Researcher: The nanobody covers an exposed strand and neighbouring helices on its target, an anti-sigma factor antagonist from Cyanophyceae.

The target is: MSINVKLLELSGILDGVRGNELRREVSDILANGADILLLDMKEVKFIDSSGLGALVSAMQMARNANTKLFVCSISDQVRMLFELTKMDRIFQTFADQDEFNRQVLATQ

The starting nanobody is: QVQLQESGGGLVQAGGSLRLSCTTSGFTSSIRSVSWFRQAPGEEREFVGAIRRIGGTTFYADSVKGRFTISRDNAKNTFYLQMNSLKTEDTAVYYCAALARIGDIPGSRAYYYYWGQGTQVTVSS

Structure prediction before any mutation:
């Protein structure tokens, strides 16, 4: 039994430029077919409003393609931003990749 | 990019031991970790454990901790699940899955999970 799972480990500053790259990358992943896409933000240092818009775009694209999108390893600062902007209503987050593996991949 | 094949399954009496192998091929240097899952008929798939290819750090589900050991031989591109003190509850199809790097993407590291076909383990009382 195989399930099509993609993992992206993001890094650096998620700004307008990186956000556009993320949109293209997600679009490519979805065009090739994915059941699950996990975004690992462990090495993301900062997110500006354009970067947050790109994450929302990624979620919308995944929903339209019937792909489940998850996020993991967000910092406390990013978690606060998610709460303030109500992104916690949109994204299901996990502490790290190990938690995702145990809770999502095991139940598939 | 990466292919996996499990082997070593079979019939064993409770209390016995069995070693499963997950032989990897293709772009095997891209593998970051290998995980073992199992699924009994009519049940949800269950995580068994995992190992990092570099460094060899392992993780195990509580239900198998102390009885199962995961190891690897990078020279043979093979990962092992040593199962000791087997119980009838361990009867399942066992799958290995590899998390492997795909392509170069600026500012991102992209990985794909590759799955084996599974190998049957049957533990008789």
């Amino acid at each position: 039994m195989s399930i099509n799972v993609k993992l992206l480990e993001l890094s650096g500053i998620l700004d307008g430029v990186r956000g556009n790259e993320l949109r293209r990358e997600v679009s490519d992943i979805l065009a090739n077919g994915a059941d699950i896409l996990l975004l690992d933000m462990k090495e993301v240092k900062f997110i500006d409003s354009s970067g947050l818009g790109a994450l929302v775009s990624a979620m919308q694209m995944a929903r339209n393609a019937n792909t489940k999108l998850f996020v993991c390893s967000i910092s406390d600062q990013v978690r606060m931003l998610f709460e303030l902007t109500k992104m916690d209503r949109i994204f299901q987050t996990f502490a790290d990749q190990d938690e995702f593996n145990r809770q999502v991949l095991a139940t598939q | 990019q990466v292919q996996l094949q499990e082997s070593g399954g079979g019939l064993v009496q409770a209390g016995g031991s069995l070693r499963l192998s997950c032989t990897t091929s293709g772009f095997t240097s891209s593998i970051r970790s290998v995980s073992w899952f199992r699924q009994a008929p009519g049940e949800e798939r269950e995580f068994v454990g995992a190992i990092r290819r570099i460094g060899g750090t392992t993780f195990y589900a509580d239900s198998v901790k102390g009885r199962f050991t995961i190891s690897r031989d990078n020279a043979k591109n093979t990962f092992y699940l040593q199962m000791n003190s087997l119980k009838t509850e361990d009867t399942a199809v066992y799958y290995c899955a590899a998390l492997a790097r795909i392509g170069d993407i600026p500012g991102s590291r992209a990985y794909y999970y590759y799955w084996g076909q599974g190998t049957q383990v049957t533990v008789s009382s």

Modeller: All structures and effects on binding are computed, not measured, and reflect how a structure predictor rates the interface. Numbering runs sequentially along each chain, without an antibody scheme. Each variant is compared with the parent, the best design so far.

Researcher: Binder Leu99 touches target Leu7, and Arg109 pairs backbones with target Glu9. What does L99I+R109V do?

Modeller: It is predicted to weaken binding. No reliable pose emerges, so contacts cannot say which substitution matters.

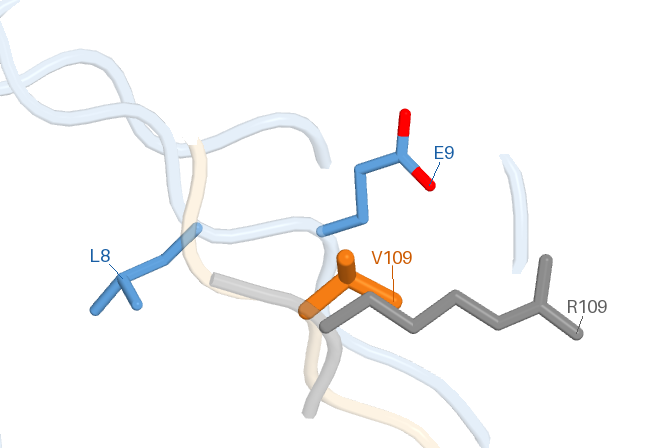
R109V overlaid on the parent's pose near target Leu8 and Glu9, with the old side chain gray, the new orange and target residues blue. In every panel, a dashed line is a polar contact in that particular model; the text follows the consensus of the predictions, so the two can differ.

Researcher: Binder Tyr111 lies against target Leu7 and Glu9, pairing backbones with Leu7. What about Y111G?

Modeller: The predicted effect is negative, and the placement is uncertain. Glycine removes the ring and probably loosens the paired backbone.

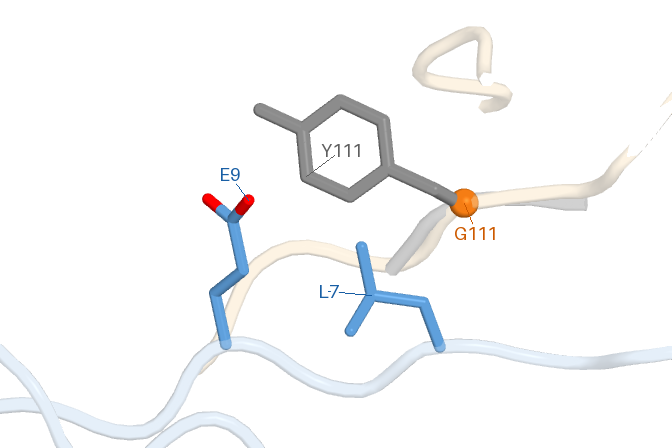
Y111G beside target Leu7 and Glu9.

Researcher: And G107E+R109L? Binder Gly107 hydrogen-bonds to target Ser11 and Arg18, while Arg109 meets target Glu9.

Modeller: The pair is predicted to be harmful. Without a dependable pose, the cause stays open.

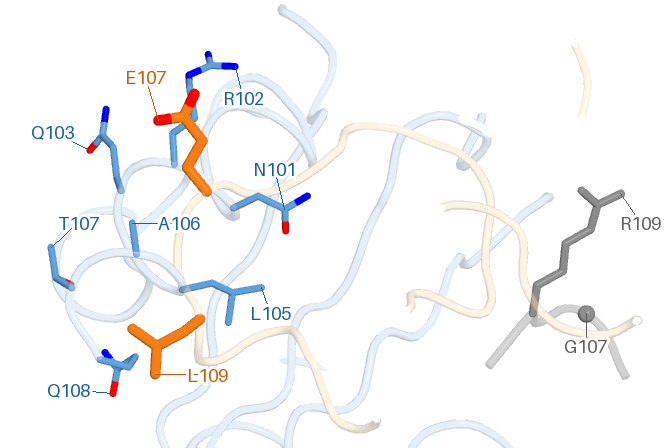
G107E+R109L overlaid on the parent's pose, with target residues including Asn101, Arg102 and Leu105.

Researcher: R109D+Y111I changes both residues that pair with target Glu9 and Leu7. How does it fare?

Modeller: It is expected to be a weaker binder, and its pose is unresolved. Aspartate may repel Glu9, and isoleucine may replace the ring poorly.

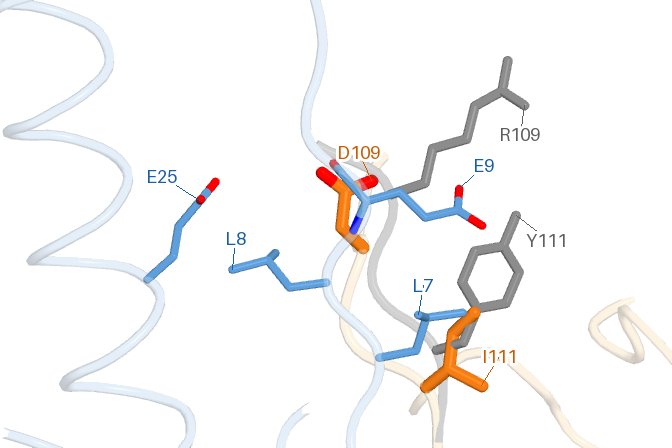
R109D+Y111I with target Leu7, Leu8, Glu9 and Glu25.

Researcher: Binder Tyr112 rests against target Asn4 and Lys6. What does Y112E do?

Modeller: It is predicted to strengthen binding greatly, and this variant becomes the parent. Glu112 gives up Asn4 but stays against Lys6, whose positive charge probably favors a carboxylate over a neutral ring.

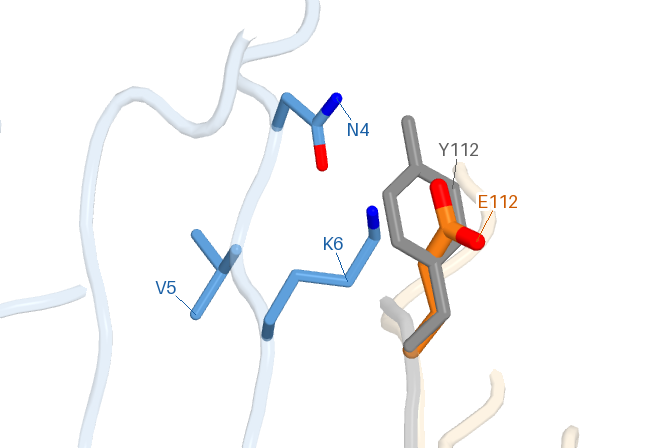
Y112E beside target Asn4, Val5 and Lys6.

Researcher: What about G107S+E112L, where the glycine bonds to target Ser11 and the glutamate touches target Lys6?

Modeller: The predicted effect is strongly negative, with no trustworthy pose. Losing the charge beside Lys6 is a plausible cause, though serine may contribute.

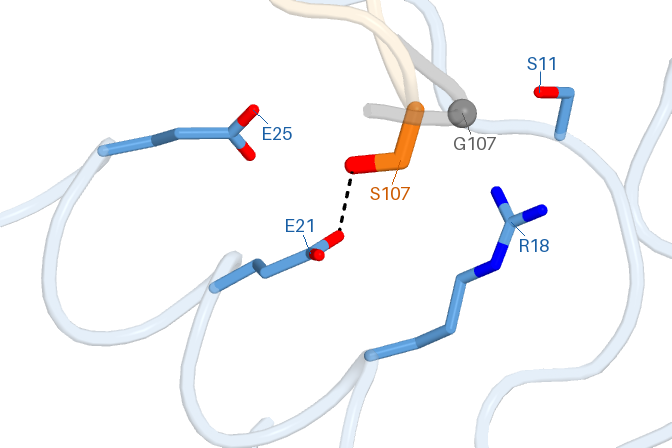
G107S with target Ser11, Arg18, Glu21 and Glu25.

Researcher: In this parent, Arg109 contacts target Glu9 only through the backbone. How does R109E do?

Modeller: It is predicted to be very harmful. The pose is uncertain, but an acid next to Glu9 would likely be repelled. Side-chain charge can matter even where the backbone makes the bond.

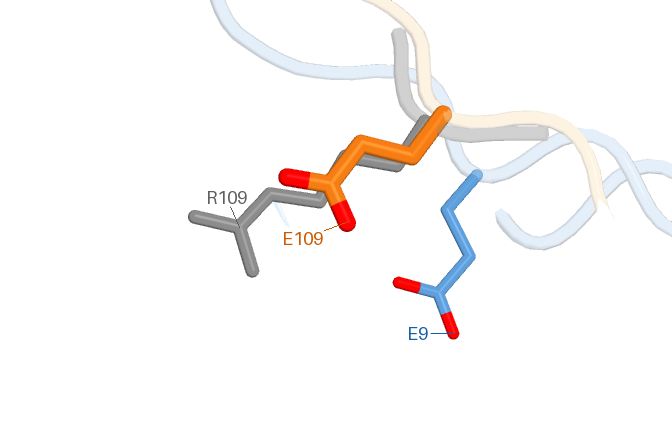
R109E beside target Glu9.

Researcher: Binder Arg32 forms a salt bridge with target Glu9 and a hydrogen bond with Gln97. What about R32Q+Y111M, which also replaces the ring over target Leu7?

Modeller: This is expected to be a much weaker binder, with no settled placement. The lost charge, the lost ring or both could be responsible.

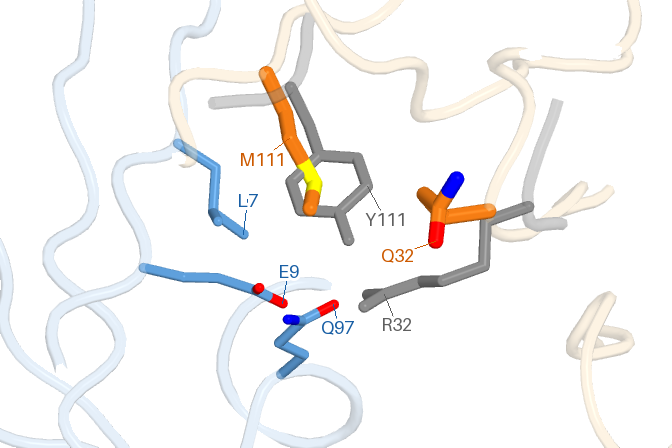
R32Q+Y111M with target Leu7, Glu9 and Gln97.

Researcher: Y111R puts a positive charge where tyrosine covers target Leu7 and Glu9. What follows?

Modeller: Binding is predicted to weaken sharply, and no clear pose forms. A charge complementary to Glu9 apparently cannot replace the ring's packing.

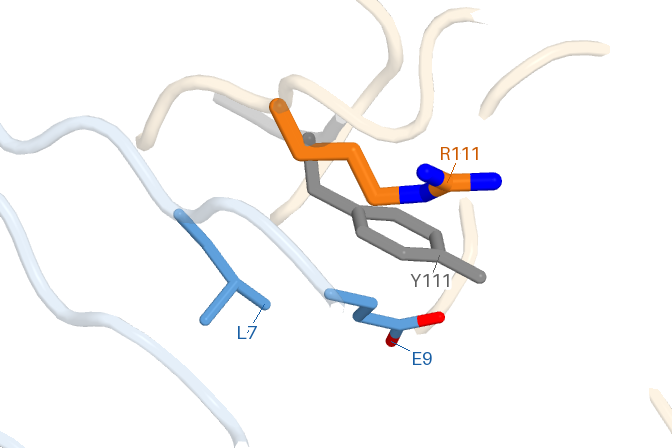
Y111R beside target Leu7 and Glu9.

Researcher: Binder Ile105 touches target Glu25 on a helix, and Arg109 pairs with target Glu9. What does I105Y+R109K do?

Modeller: It is predicted to be helpful, and both substitutions carry forward. Tyr105 keeps Glu25, reaches target Leu8 and hydrogen-bonds to target Asp28, while Lys109 preserves the backbone pairing and charge. Tyrosine's longer reach may explain the gain, but this variant does not separate the two.

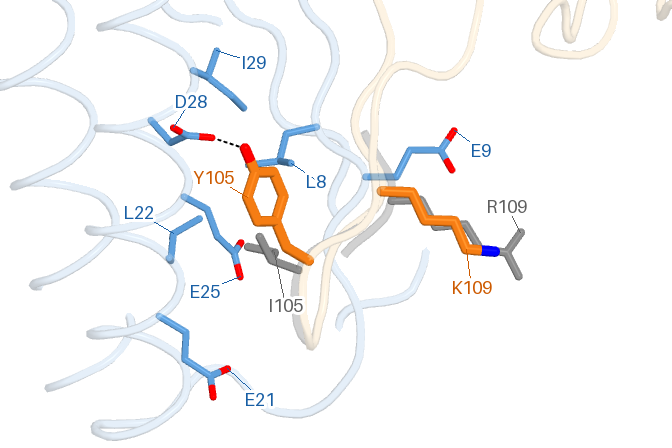
I105Y+R109K with target residues including Leu8, Glu9, Glu25 and Asp28.

Researcher: And F59Y+E112F? Binder Phe59 grazes target Arg102, and Glu112 sits against target Lys6.

Modeller: The predicted effect is negative. Tyr59 has no lasting contact, while Phe112 touches target Asn4 and Lys6, as the original tyrosine did. That fits charge mattering more than added packing at 112, although Tyr59 may share the cost.

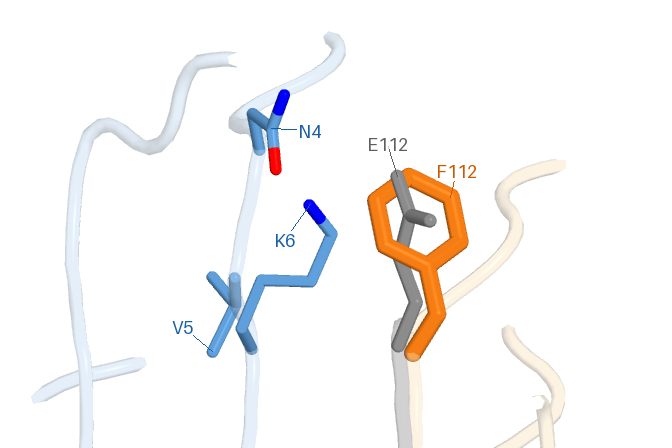
E112F beside target Asn4, Val5 and Lys6.

Researcher: R32G+Y111H replaces the arginine bonded to target Glu9 and Gln97, and the tyrosine over target Leu7 and Glu9. What happens?

Modeller: It is predicted to weaken binding. Gly32 loses touch with the target, while His111 keeps tyrosine's contacts and adds a hydrogen bond to Glu9. Target Asp98 gains a salt bridge from binder Arg52 and packing from Phe59. These additions seemingly do not repay the missing arginine and smaller ring.

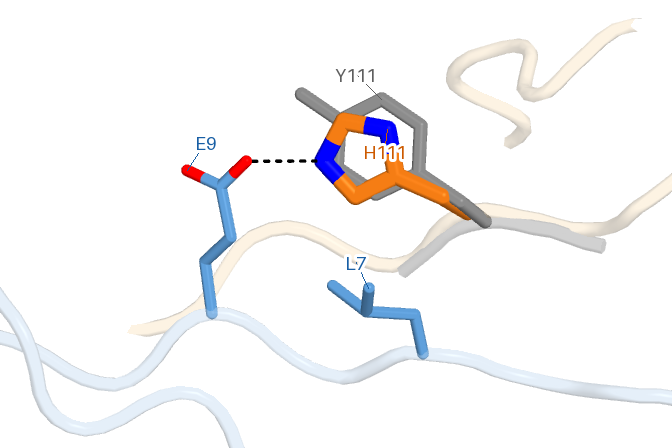
Y111H beside target Leu7 and Glu9.

Researcher: Binder Ser108 touches target Leu8 and hydrogen-bonds to target Arg18 and Glu25. What about S108G?

Modeller: It is predicted to be harmful. Gly108 only brushes target Glu9 and Ser11, and binder Tyr105 loses its bond to target Asp28. The serine probably helps hold this part of the loop against the helix.

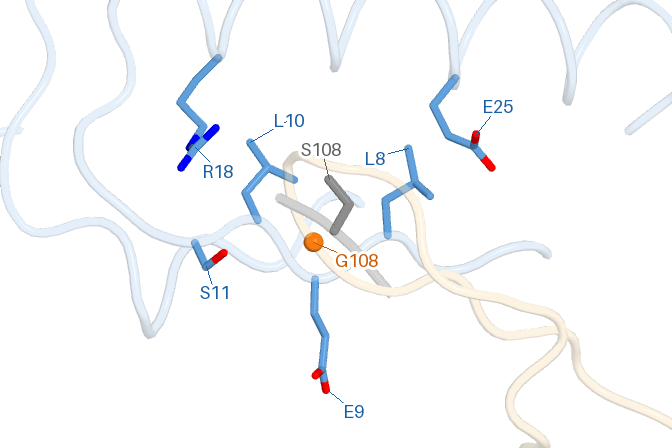
S108G with target Leu8 through Ser11, Arg18 and Glu25.

Researcher: Binder Gly107 bonds to target Ser11 through its backbone. How does G107Q fare?

Modeller: It is predicted to be harmless, with no clear gain, so the parent keeps glycine. Gln107 retains those bonds and leans on target Arg18, while binder Trp115 gains packing with target Ile3. There seems to be room for a side chain, but extra contacts need not bring a benefit.

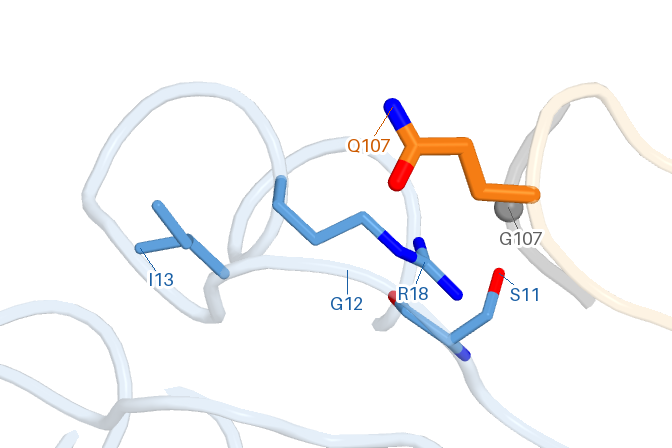
G107Q with target Ser11, Gly12, Ile13 and Arg18.

Researcher: What does Y111I do alone, at the tyrosine covering target Leu7 and Glu9?

Modeller: The predicted effect is strongly negative. Ile111 keeps the same partners, but binder Arg32 loses its bond to target Gln97, and binder Arg45 loses its backbone bond and packing with target Ala106. A branched side chain replacing a flat ring may alter how the whole nanobody sits.

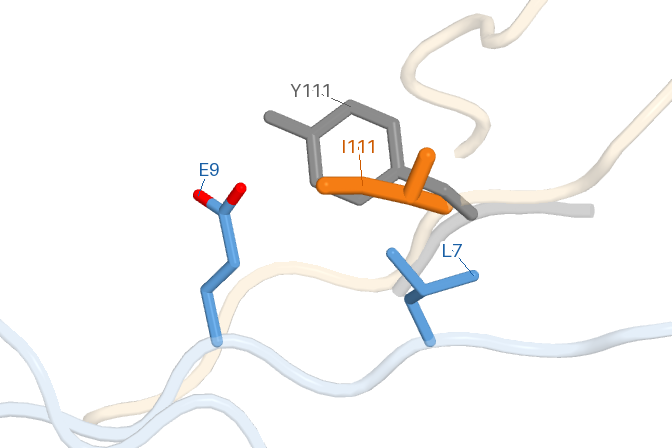
Y111I beside target Leu7 and Glu9.

Researcher: Binder Tyr105 meets target Leu8, Glu25 and Asp28, and Glu112 meets target Lys6. What about restoring the starting residues with Y105I+E112Y?

Modeller: That variant is expected to be a far weaker binder. Ile105 reaches only Glu25, and Tyr112 touches target Asn4 and Lys6 without a complementary charge. Since only Lys109 now differs from the start, that lysine alone seems unable to sustain the gains.

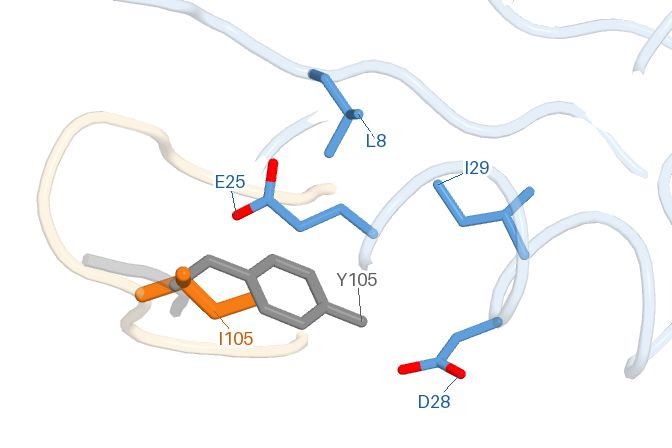
Y105I with target Leu8, Glu25, Asp28 and Ile29.

Researcher: Y105R+Y113F changes that same Tyr105 along with binder Tyr113, which pairs backbones with target Val5, touches target Val5 and Leu105, and hydrogen-bonds to target Asn101. What results?

Modeller: Binding is predicted to weaken greatly. Arg105 forms a salt bridge with target Asp28 but leaves Leu8, and Phe113 lacks the hydroxyl for Asn101. Binder Arg32 loses target Gln97 and binder Gly107 loses a bond to target Ser11, although binder Arg52 gains a salt bridge to target Asp98. Either missing tyrosine could account for the decline.

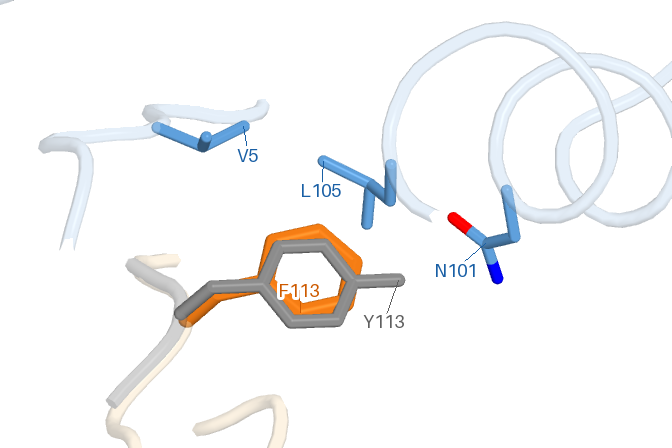
Y113F with target Val5, Asn101 and Leu105.

Researcher: Binder Ala110 only skims target Leu7 and Leu8, while Arg32 holds target Glu9 and Gln97. What about R32K+A110D?

Modeller: It is predicted to be very harmful, leaving no reliable pose. Lysine may not reproduce arginine's reach and bonding, and aspartate may be costly beside two leucines.

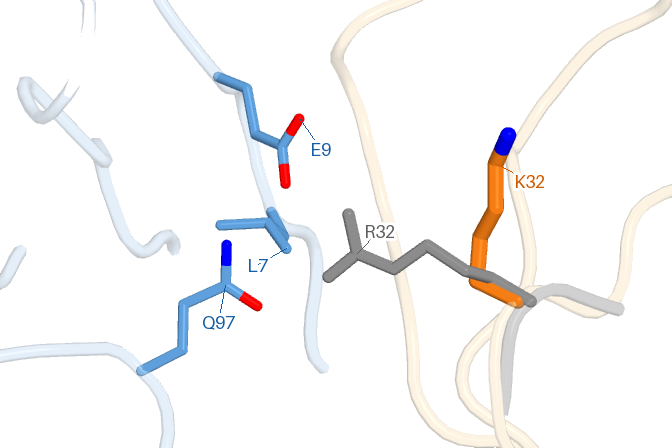
R32K overlaid on the parent's pose near target Leu7, Glu9 and Gln97.

Researcher: I102T+A110L changes that same alanine and binder Ile102, which touches target Lys6. How does it do?

Modeller: The predicted effect is positive, and both substitutions are kept. Thr102 makes no persistent contact, while Leu110 nestles against target Leu8 and Ile29. Binder Tyr95 and Trp115 gain packing with target Met1 and Ile3, respectively. Filling a hydrophobic gap is a likely reason, though neither substitution appears alone.

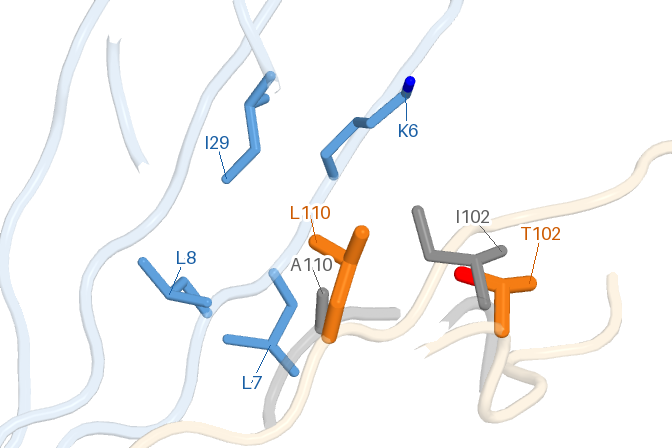
I102T+A110L with target Lys6, Leu7, Leu8 and Ile29.

Researcher: Which design ranks best overall?

Modeller: The one carrying I102T+I105Y+R109K+A110L+Y112E, which is expected to be a much stronger binder than the start. Its interface is confidently modelled and includes a salt bridge from binder Glu112 to target Lys6.

Its sequence is: QVQLQESGGGLVQAGGSLRLSCTTSGFTSSIRSVSWFRQAPGEEREFVGAIRRIGGTTFYADSVKGRFTISRDNAKNTFYLQMNSLKTEDTAVYYCAALARTGDYPGSKLYEYYWGQGTQVTVSS

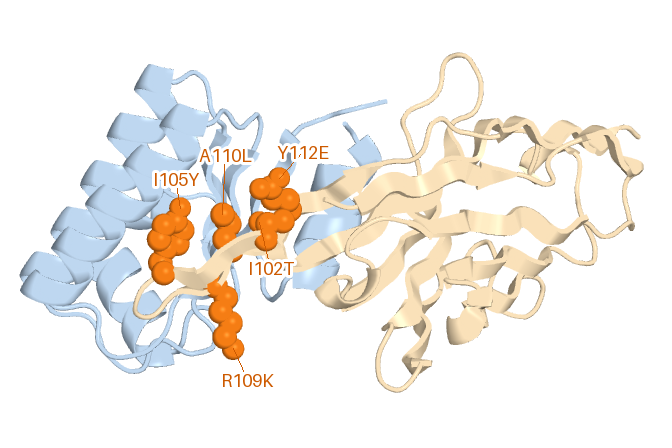
The final complex, with the target pale blue, the binder pale orange and side chains that differ from the start as orange spheres.

Researcher: What does this target want from a binder?

Modeller: The predictions favor a CDR3 loop running along the target's strand, with binder positions 107, 109, 111 and 113 pairing backbones with target Ser11, Glu9, Leu7 and Val5. Single substitutions support an acid at 112 facing target Lys6, tyrosine at 111 and a hydrogen-bonding serine at 108. Position 107 accepts glycine or glutamine.

Less directly, paired substitutions favor tyrosines at 105 and 113 for both packing and hydrogen bonds, a hydrophobic leucine at 110, and Arg32 plus a positive residue at 109 near target Glu9. The predictions argue against an acid at 109, a neutral residue at 112, glycine at 108 and replacing Tyr111, even with a residue that keeps its immediate contacts.